The target is a YhcH/YjgK/YiaL family protein from Streptococcus, and the binder is a 77-residue minibinder.

Target sequence: MIYDRIDQALRYKGLDPNLDMALERLAEGGFDQLVAGRHDCQGDQVFFFLQDNQLALESSPIFEYHKRYADLHVILEGSEKISYSSEEALDPTFKEEGDIGFTVVEDRVDFILNGHHFLLCFPQELHQPNQFMGQGQEVKKLVFKILMK

Starting binder: QKVIEIDLNGDVADPEPIPFIDAELILKLVKGMSDEDASVFLSNILRSYLFFRGEDVGPKRARAEVDLEKKRLRIYL

Here is the predicted structure of the unmutated complex.
Amino acid sequence: MIYDRIDQALRYKGLDPNLDMALERLAEGGFDQLVAGRHDCQGDQVFFFLQDNQLALESSPIFEYHKRYADLHVILEGSEKISYSSEEALDPTFKEEGDIGFTVVEDRVDFILNGHHFLLCFPQELHQPNQFMGQGQEVKKLVFKILMK
Amino acid sequence: QKVIEIDLNGDVADPEPIPFIDAELILKLVKGMSDEDASVFLSNILRSYLFFRGEDVGPKRARAEVDLEKKRLRIYL
Repeated sequence: MIYDRIDQALRYKGLDPNLDMALERLAEGGFDQLVAGRHDCQGDQVFFFLQDNQLALESSPIFEYHKRYADLHVILEGSEKISYSSEEALDPTFKEEGDIGFTVVEDRVDFILNGHHFLLCFPQELHQPNQFMGQGQEVKKLVFKILMK
Repeated sequence: QKVIEIDLNGDVADPEPIPFIDAELILKLVKGMSDEDASVFLSNILRSYLFFRGEDVGPKRARAEVDLEKKRLRIYL
């Protein structure tokens, strides 16, 4: 997991070629002119969602993880709480079609995203997005999907 | 706008467009949530799946609404 300022994003180049592509696209900007939906940087290897989301009022012990893709979360408008857990992903019901599994966790760290920071979750890393943090229940965000495995 | 009703009591009337939907799993994941928060949770999963598949649906087009007392799920596409 990496939590850092967006203006520092390019320091993380050199870890993975698909991550490099996502970081360069993020640094380029120009998201204000895009419509909601899926936007490809390189087919299914690197793409992002531009989304308008509702936030859940209550936190949950249910965390999600992915096996093939990393997630790069960036807030364009509003504020969102995203939780991370270093616990092990133990989901016997993992769904290959959606590249998604779920685990109940006890230990969590909360991050506030409000347009100055990004949160990068690698494959196998447990996270819970879309949480209310007291500043409105609506958010406009980017979620990059970055194929790593 | 399509509306798909799913009975979470064991029978799925129409399993598409979410082929990994399992009524038992859904009820386990949303246990203890309000209907509003469960609907937000399932809507996020639905939209992420549709975007992942390359289906371009906006937040206001694709959403899930759940009634936990009735164990009923509605999907709006």

The site combines strands bearing the target's aromatic F47, F49 and F102, a loop around L55 to E58, and a charged stretch including K95 and E97. The binder meets it mainly through its second helix, helped by the first helix and a loop. All structures and effects described here are model predictions, untested by experiment. Each mutant is compared with the baseline, the best design up to that point.

## Mutant 1

E36R is predicted to strengthen binding and becomes the baseline. On the binder's second helix, E36 has no lasting contact with the target. Arginine lies against the target's L57 and hydrogen-bonds to Q137 and the backbone of L55. Its reach and hydrogen-bond donors probably let it use partners that glutamate cannot.

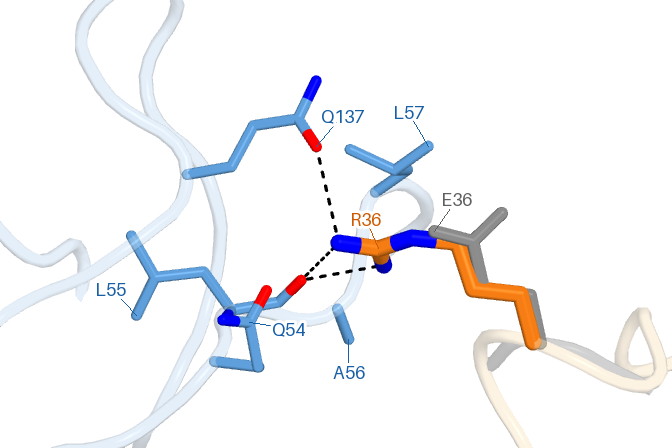
E36R beside target L55, L57 and Q137, with the old side chain gray, the new one orange and target residues blue. The close-ups each come from a single predicted structure, whose polar contacts are dashed; only those that persist from model to model count as bonds in the text.

## Mutant 2

V40I scores below the baseline and is dropped. Valine, a turn further along the helix, nestles against the target's Q54, L55 and A56, whereas isoleucine keeps only Q54. The binder's F52 also loses its backbone hydrogen bond to target R38, suggesting that even one extra carbon shifts how the helix sits.

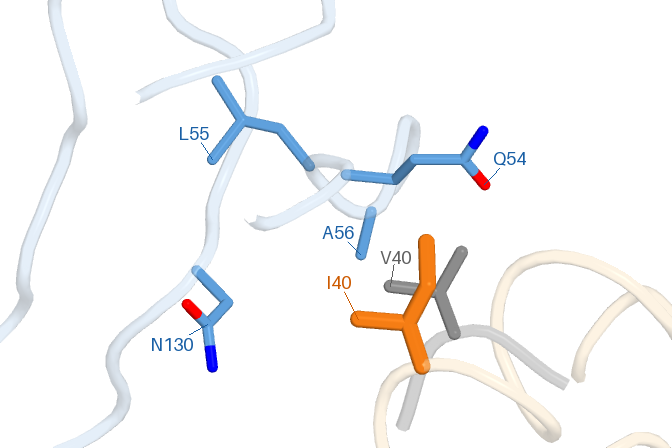
V40I with target Q54, L55, A56 and N130.

## Mutant 3

L29V+R36K is predicted to weaken binding. Valine in the first helix keeps the target's F102 and adds I62, but lysine only grazes target L57 and Q137, losing both of arginine's hydrogen bonds. That loss is the likelier cause, and suggests positive charge alone is insufficient at binder position 36.

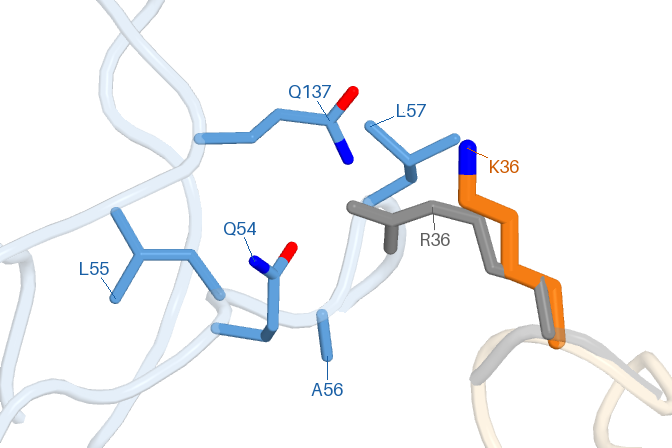
R36K near target L55, L57 and Q137.

## Mutant 4

F51M+R53Y scores level with the baseline and is not kept. Methionine covers the same target residues as phenylalanine (G37, F49 and Q51), though the backbone hydrogen bond to R38 goes. Binder position 53 trades a faint touch on target R38 for one on E97. An aromatic ring seems optional at binder position 51.

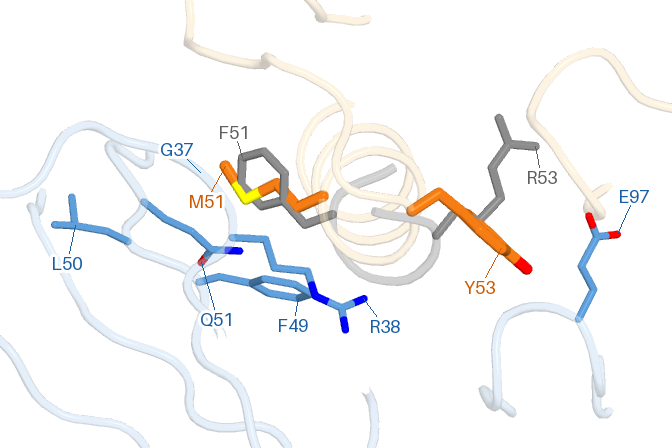
F51M+R53Y with target G37, R38, F49, Q51 and E97.

## Mutant 5

R36L+V40W+G54Q scores far below the baseline. No reliable binding pose emerges, so the new contacts are unknown. Leucine cannot make arginine's hydrogen bonds, and tryptophan may crowd the target loop that valine fits, but neither can be separated from the swap at binder G54, a loop residue near target R38.

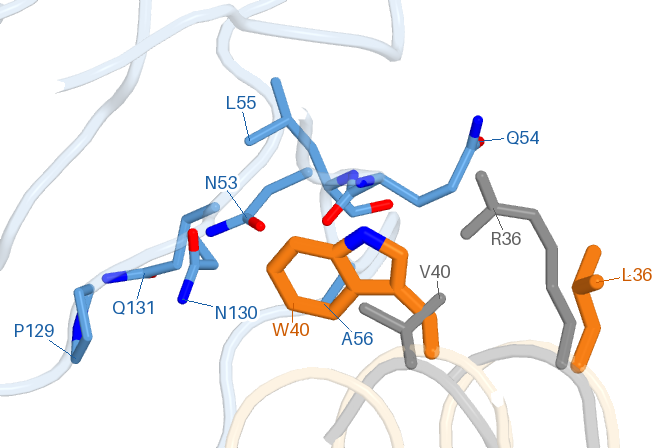
V40W and R36L laid onto the baseline's pose, near target Q54, L55 and A56.

## Mutant 6

With D37M+R47F+F52M, predicted binding falls sharply, and the binder's placement is too uncertain to interpret. In the baseline, D37 hydrogen-bonds to the target backbone at L57 and E58, R47 bonds to target N53, and F52 sits among target F47, Y69, G98 and D99. Removing two polar anchors and a well-surrounded ring together is plausibly too much, though their shares are unknown.

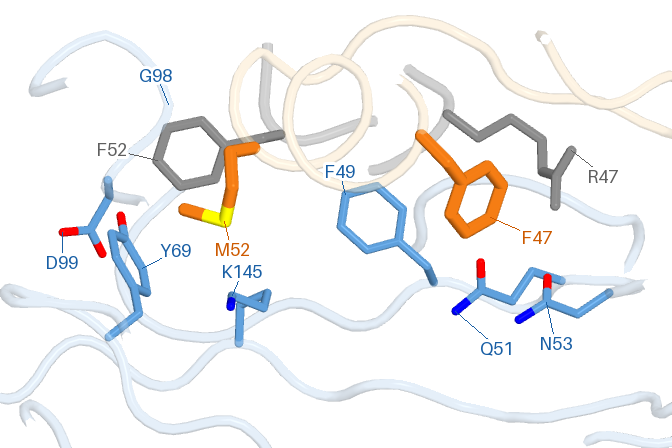
F52M and R47F with target F49, N53, Y69, G98 and D99.

## Mutant 7

L25A+L29F+M33F is predicted to weaken binding. Alanine gives up a light touch on target T93 and K95, F29 meets target I62 instead of F102, and F33 rests on target S60. The binder's F41 also loses target F102, while its D37 approaches the like-charged target E58. The added rings may displace the helices more than they fill space.

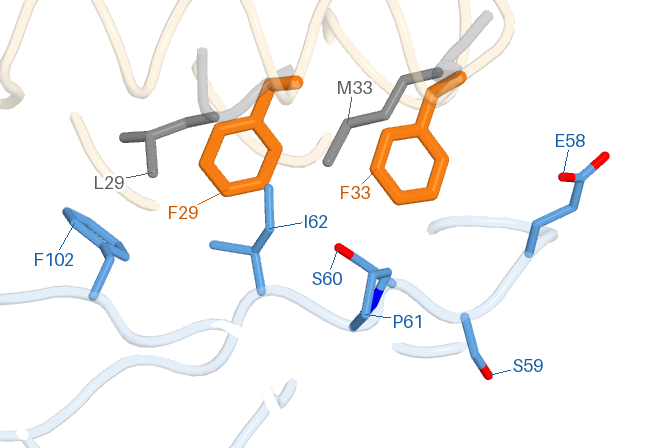
L29F and M33F near target S60, I62 and F102.

## Mutant 8

Y49Q+F51L+K60Q scores above the baseline and replaces it. Leucine preserves phenylalanine's contacts with target G37, F49 and Q51, along with the backbone bond to R38. Q49, like the tyrosine before it, only skims the region of target G98, while Q60 gives a previously idle loop position a contact with target Q51.

Elsewhere, binder I21 reaches target F102 and binder N44 bonds to the backbone of target Q54, although other contacts lapse. Smaller side chains may let the helix settle differently, but no single swap can be credited.

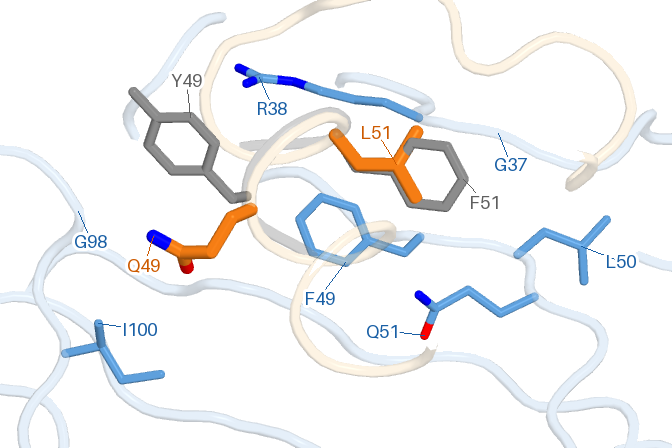
F51L and Y49Q with target G37, R38, F49, Q51, G98 and I100.

## Mutant 9

F20G+I26V is predicted to strengthen binding, and both swaps carry forward. Glycine surrenders the ring's contacts with target K95, E97 and G98, and binder position 26 stays clear of the target. The gains lie elsewhere: binder E16 forms a salt bridge with target K95, and binder L25 and L29 engage target T93 and I62. A trimmer, more flexible loop may let its neighbors approach, though I26V could contribute indirectly.

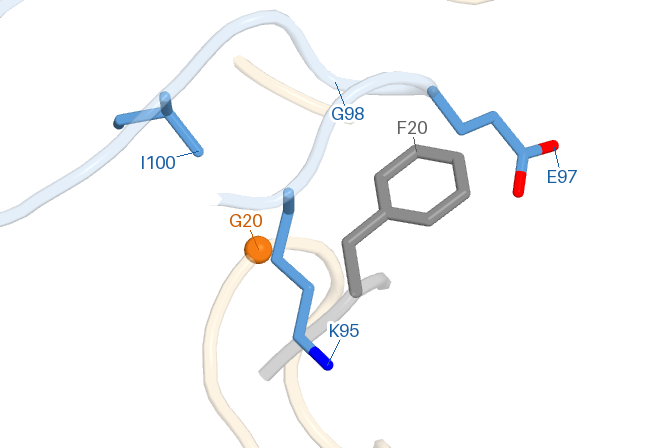
F20G beside target K95, E97, G98 and I100.

## Mutant 10

L29M+S48I brings a large drop in predicted binding. Methionine keeps target I62 and F102 and adds a backbone hydrogen bond to S60, while isoleucine reaches target F49 and V143. However, the binder loses its D22 salt bridge to target K95 and its contacts with T93 and G98. The branched isoleucine may wedge the surfaces apart, but the contacts do not explain so large a fall.

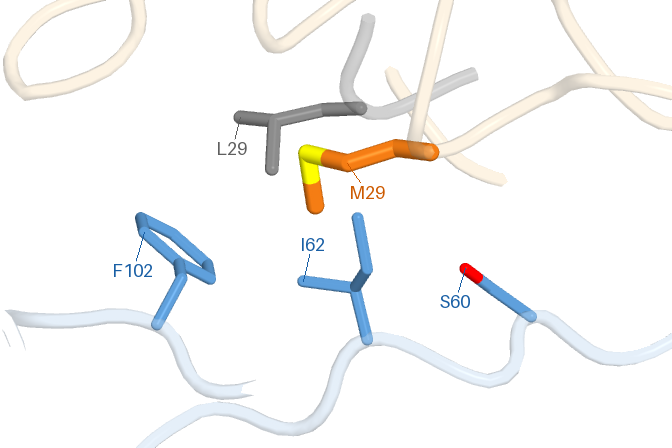
L29M with target S60, I62 and F102.

## Mutant 11

G20V+M33I scores below the baseline. Valine presses against target K95 and I100, and isoleucine against target E58 and S60, both more closely than the residues they replace. Yet the binder's E16 salt bridge disappears, as do its I21 contact with target F102 and L25 contact with target T93. A side chain at position 20 may compete with its neighbors for room.

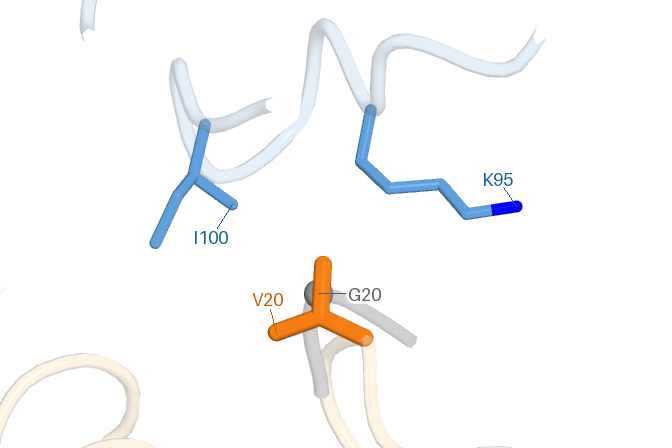
G20V next to target K95 and I100.

## Mutant 12

Q60E leaves predicted binding essentially unchanged, and the baseline stays. Glutamine, now resting against target D52, gives way to a glutamate with no persistent contact. Like charges may keep the two apart, but this loop contact evidently matters little.

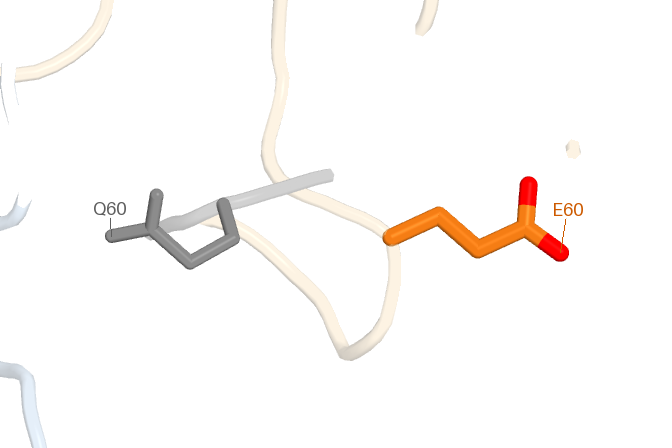
Q60E, with the baseline binder laid onto the mutant's pose and no target residue near enough to draw.

## Mutant 13

D22Q scores about the same as the baseline and is not adopted. The binder loop exchanges a salt bridge to target K95 for neutral contact with T93 and K95. Either the new contact compensates, or the bridge is worth little when binder E16 can also pair with that lysine.

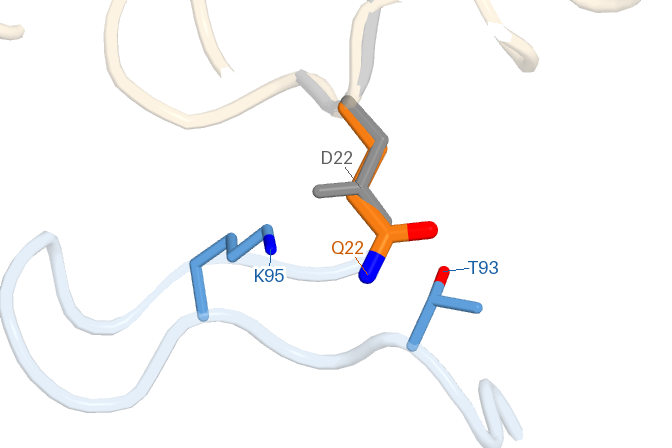
D22Q with target T93 and K95.

## Mutant 14

I45W+R53F is predicted to weaken binding. Tryptophan meets target F102, just as isoleucine does. In this baseline, binder R53 forms a salt bridge with target E97, which phenylalanine can only replace by leaning on E97 and G98. Both bridges to target K95 also vanish. Lost charge pairing is a plausible cause, and R53Y may have been tolerated earlier because R53 then had no bridge to lose.

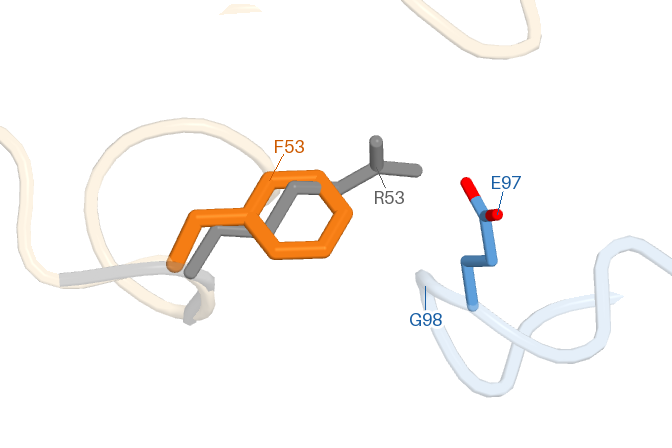
R53F beside target E97 and G98.

## Mutant 15

F41T+F52W falls below the baseline. Tryptophan retains all of F52's partners, including target F47, Y69 and K145. Threonine, however, abandons the hydrophobic target pair I62 and F102 and merely brushes A56. Binder E16 also leaves target K95 and nears the acidic E97. The lost ring at position 41 is the clearer suspect, though tryptophan's bulk may also cost something.

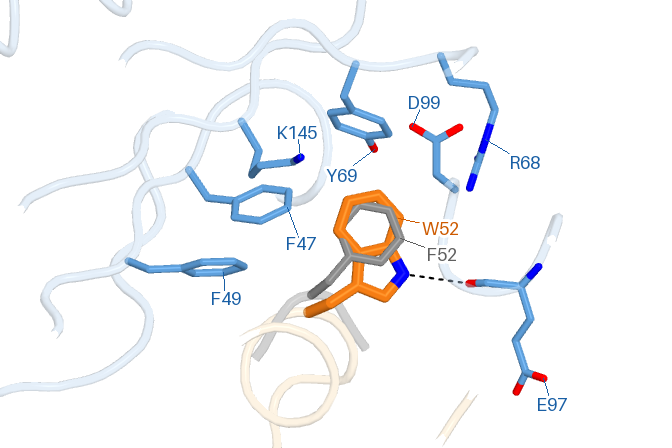
F52W among target F47, F49, Y69, D99 and K145.

## Mutant 16

G20F+R53K is predicted to weaken binding. The restored ring regains target K95, E97 and G98, but binder L25 loses target T93. Lysine fails to keep arginine's salt bridge to target E97 and instead makes slight contact with R38. The result fits a preference for both glycine and arginine, without separating the two.

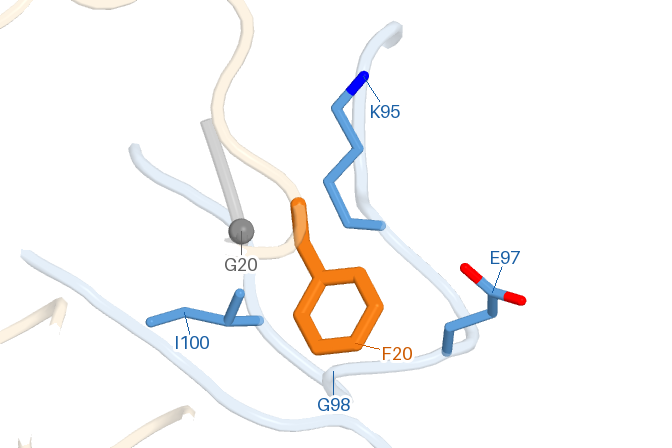
G20F with target K95, E97, G98 and I100.

## What the target wants

The best design is mutant 9, which carries F20G+I26V+E36R+Y49Q+F51L+K60Q. It scores far above the starting binder, with a confidently predicted interface.

Final binder: QKVIEIDLNGDVADPEPIPGIDAELVLKLVKGMSDRDASVFLSNILRSQLLFRGEDVGPQRARAEVDLEKKRLRIYL

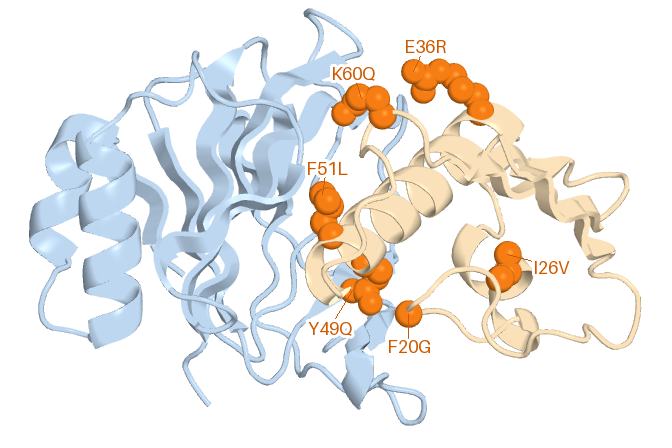
The final complex, with the target pale blue, the binder pale orange and side chains that differ from the start as orange spheres.

The predictions favor a second helix anchored at both ends. At one end, binder R36 and D37 hydrogen-bond to the backbone of the target's L55 to E58 loop, with a compact valine at position 40. At the other, binder L51 lies against target F49, F52 sits by target F47 and Y69, and R53 pairs with target E97. Between them, hydrophobic binder residues I21, L29, F41 and I45 gather around target F102.

The binder's early loop fares best with glycine at position 20 and an acidic E16 near target K95, while positions 22 and 60 tolerate the polar swaps tried. The predictions disfavor enlarging V40 and, in combined swaps, replacing R36 or R53 with lysine, shrinking F41 or adding bulk at positions 20 and 48. Extra contact at one position is a poor guide when it costs the contacts around it.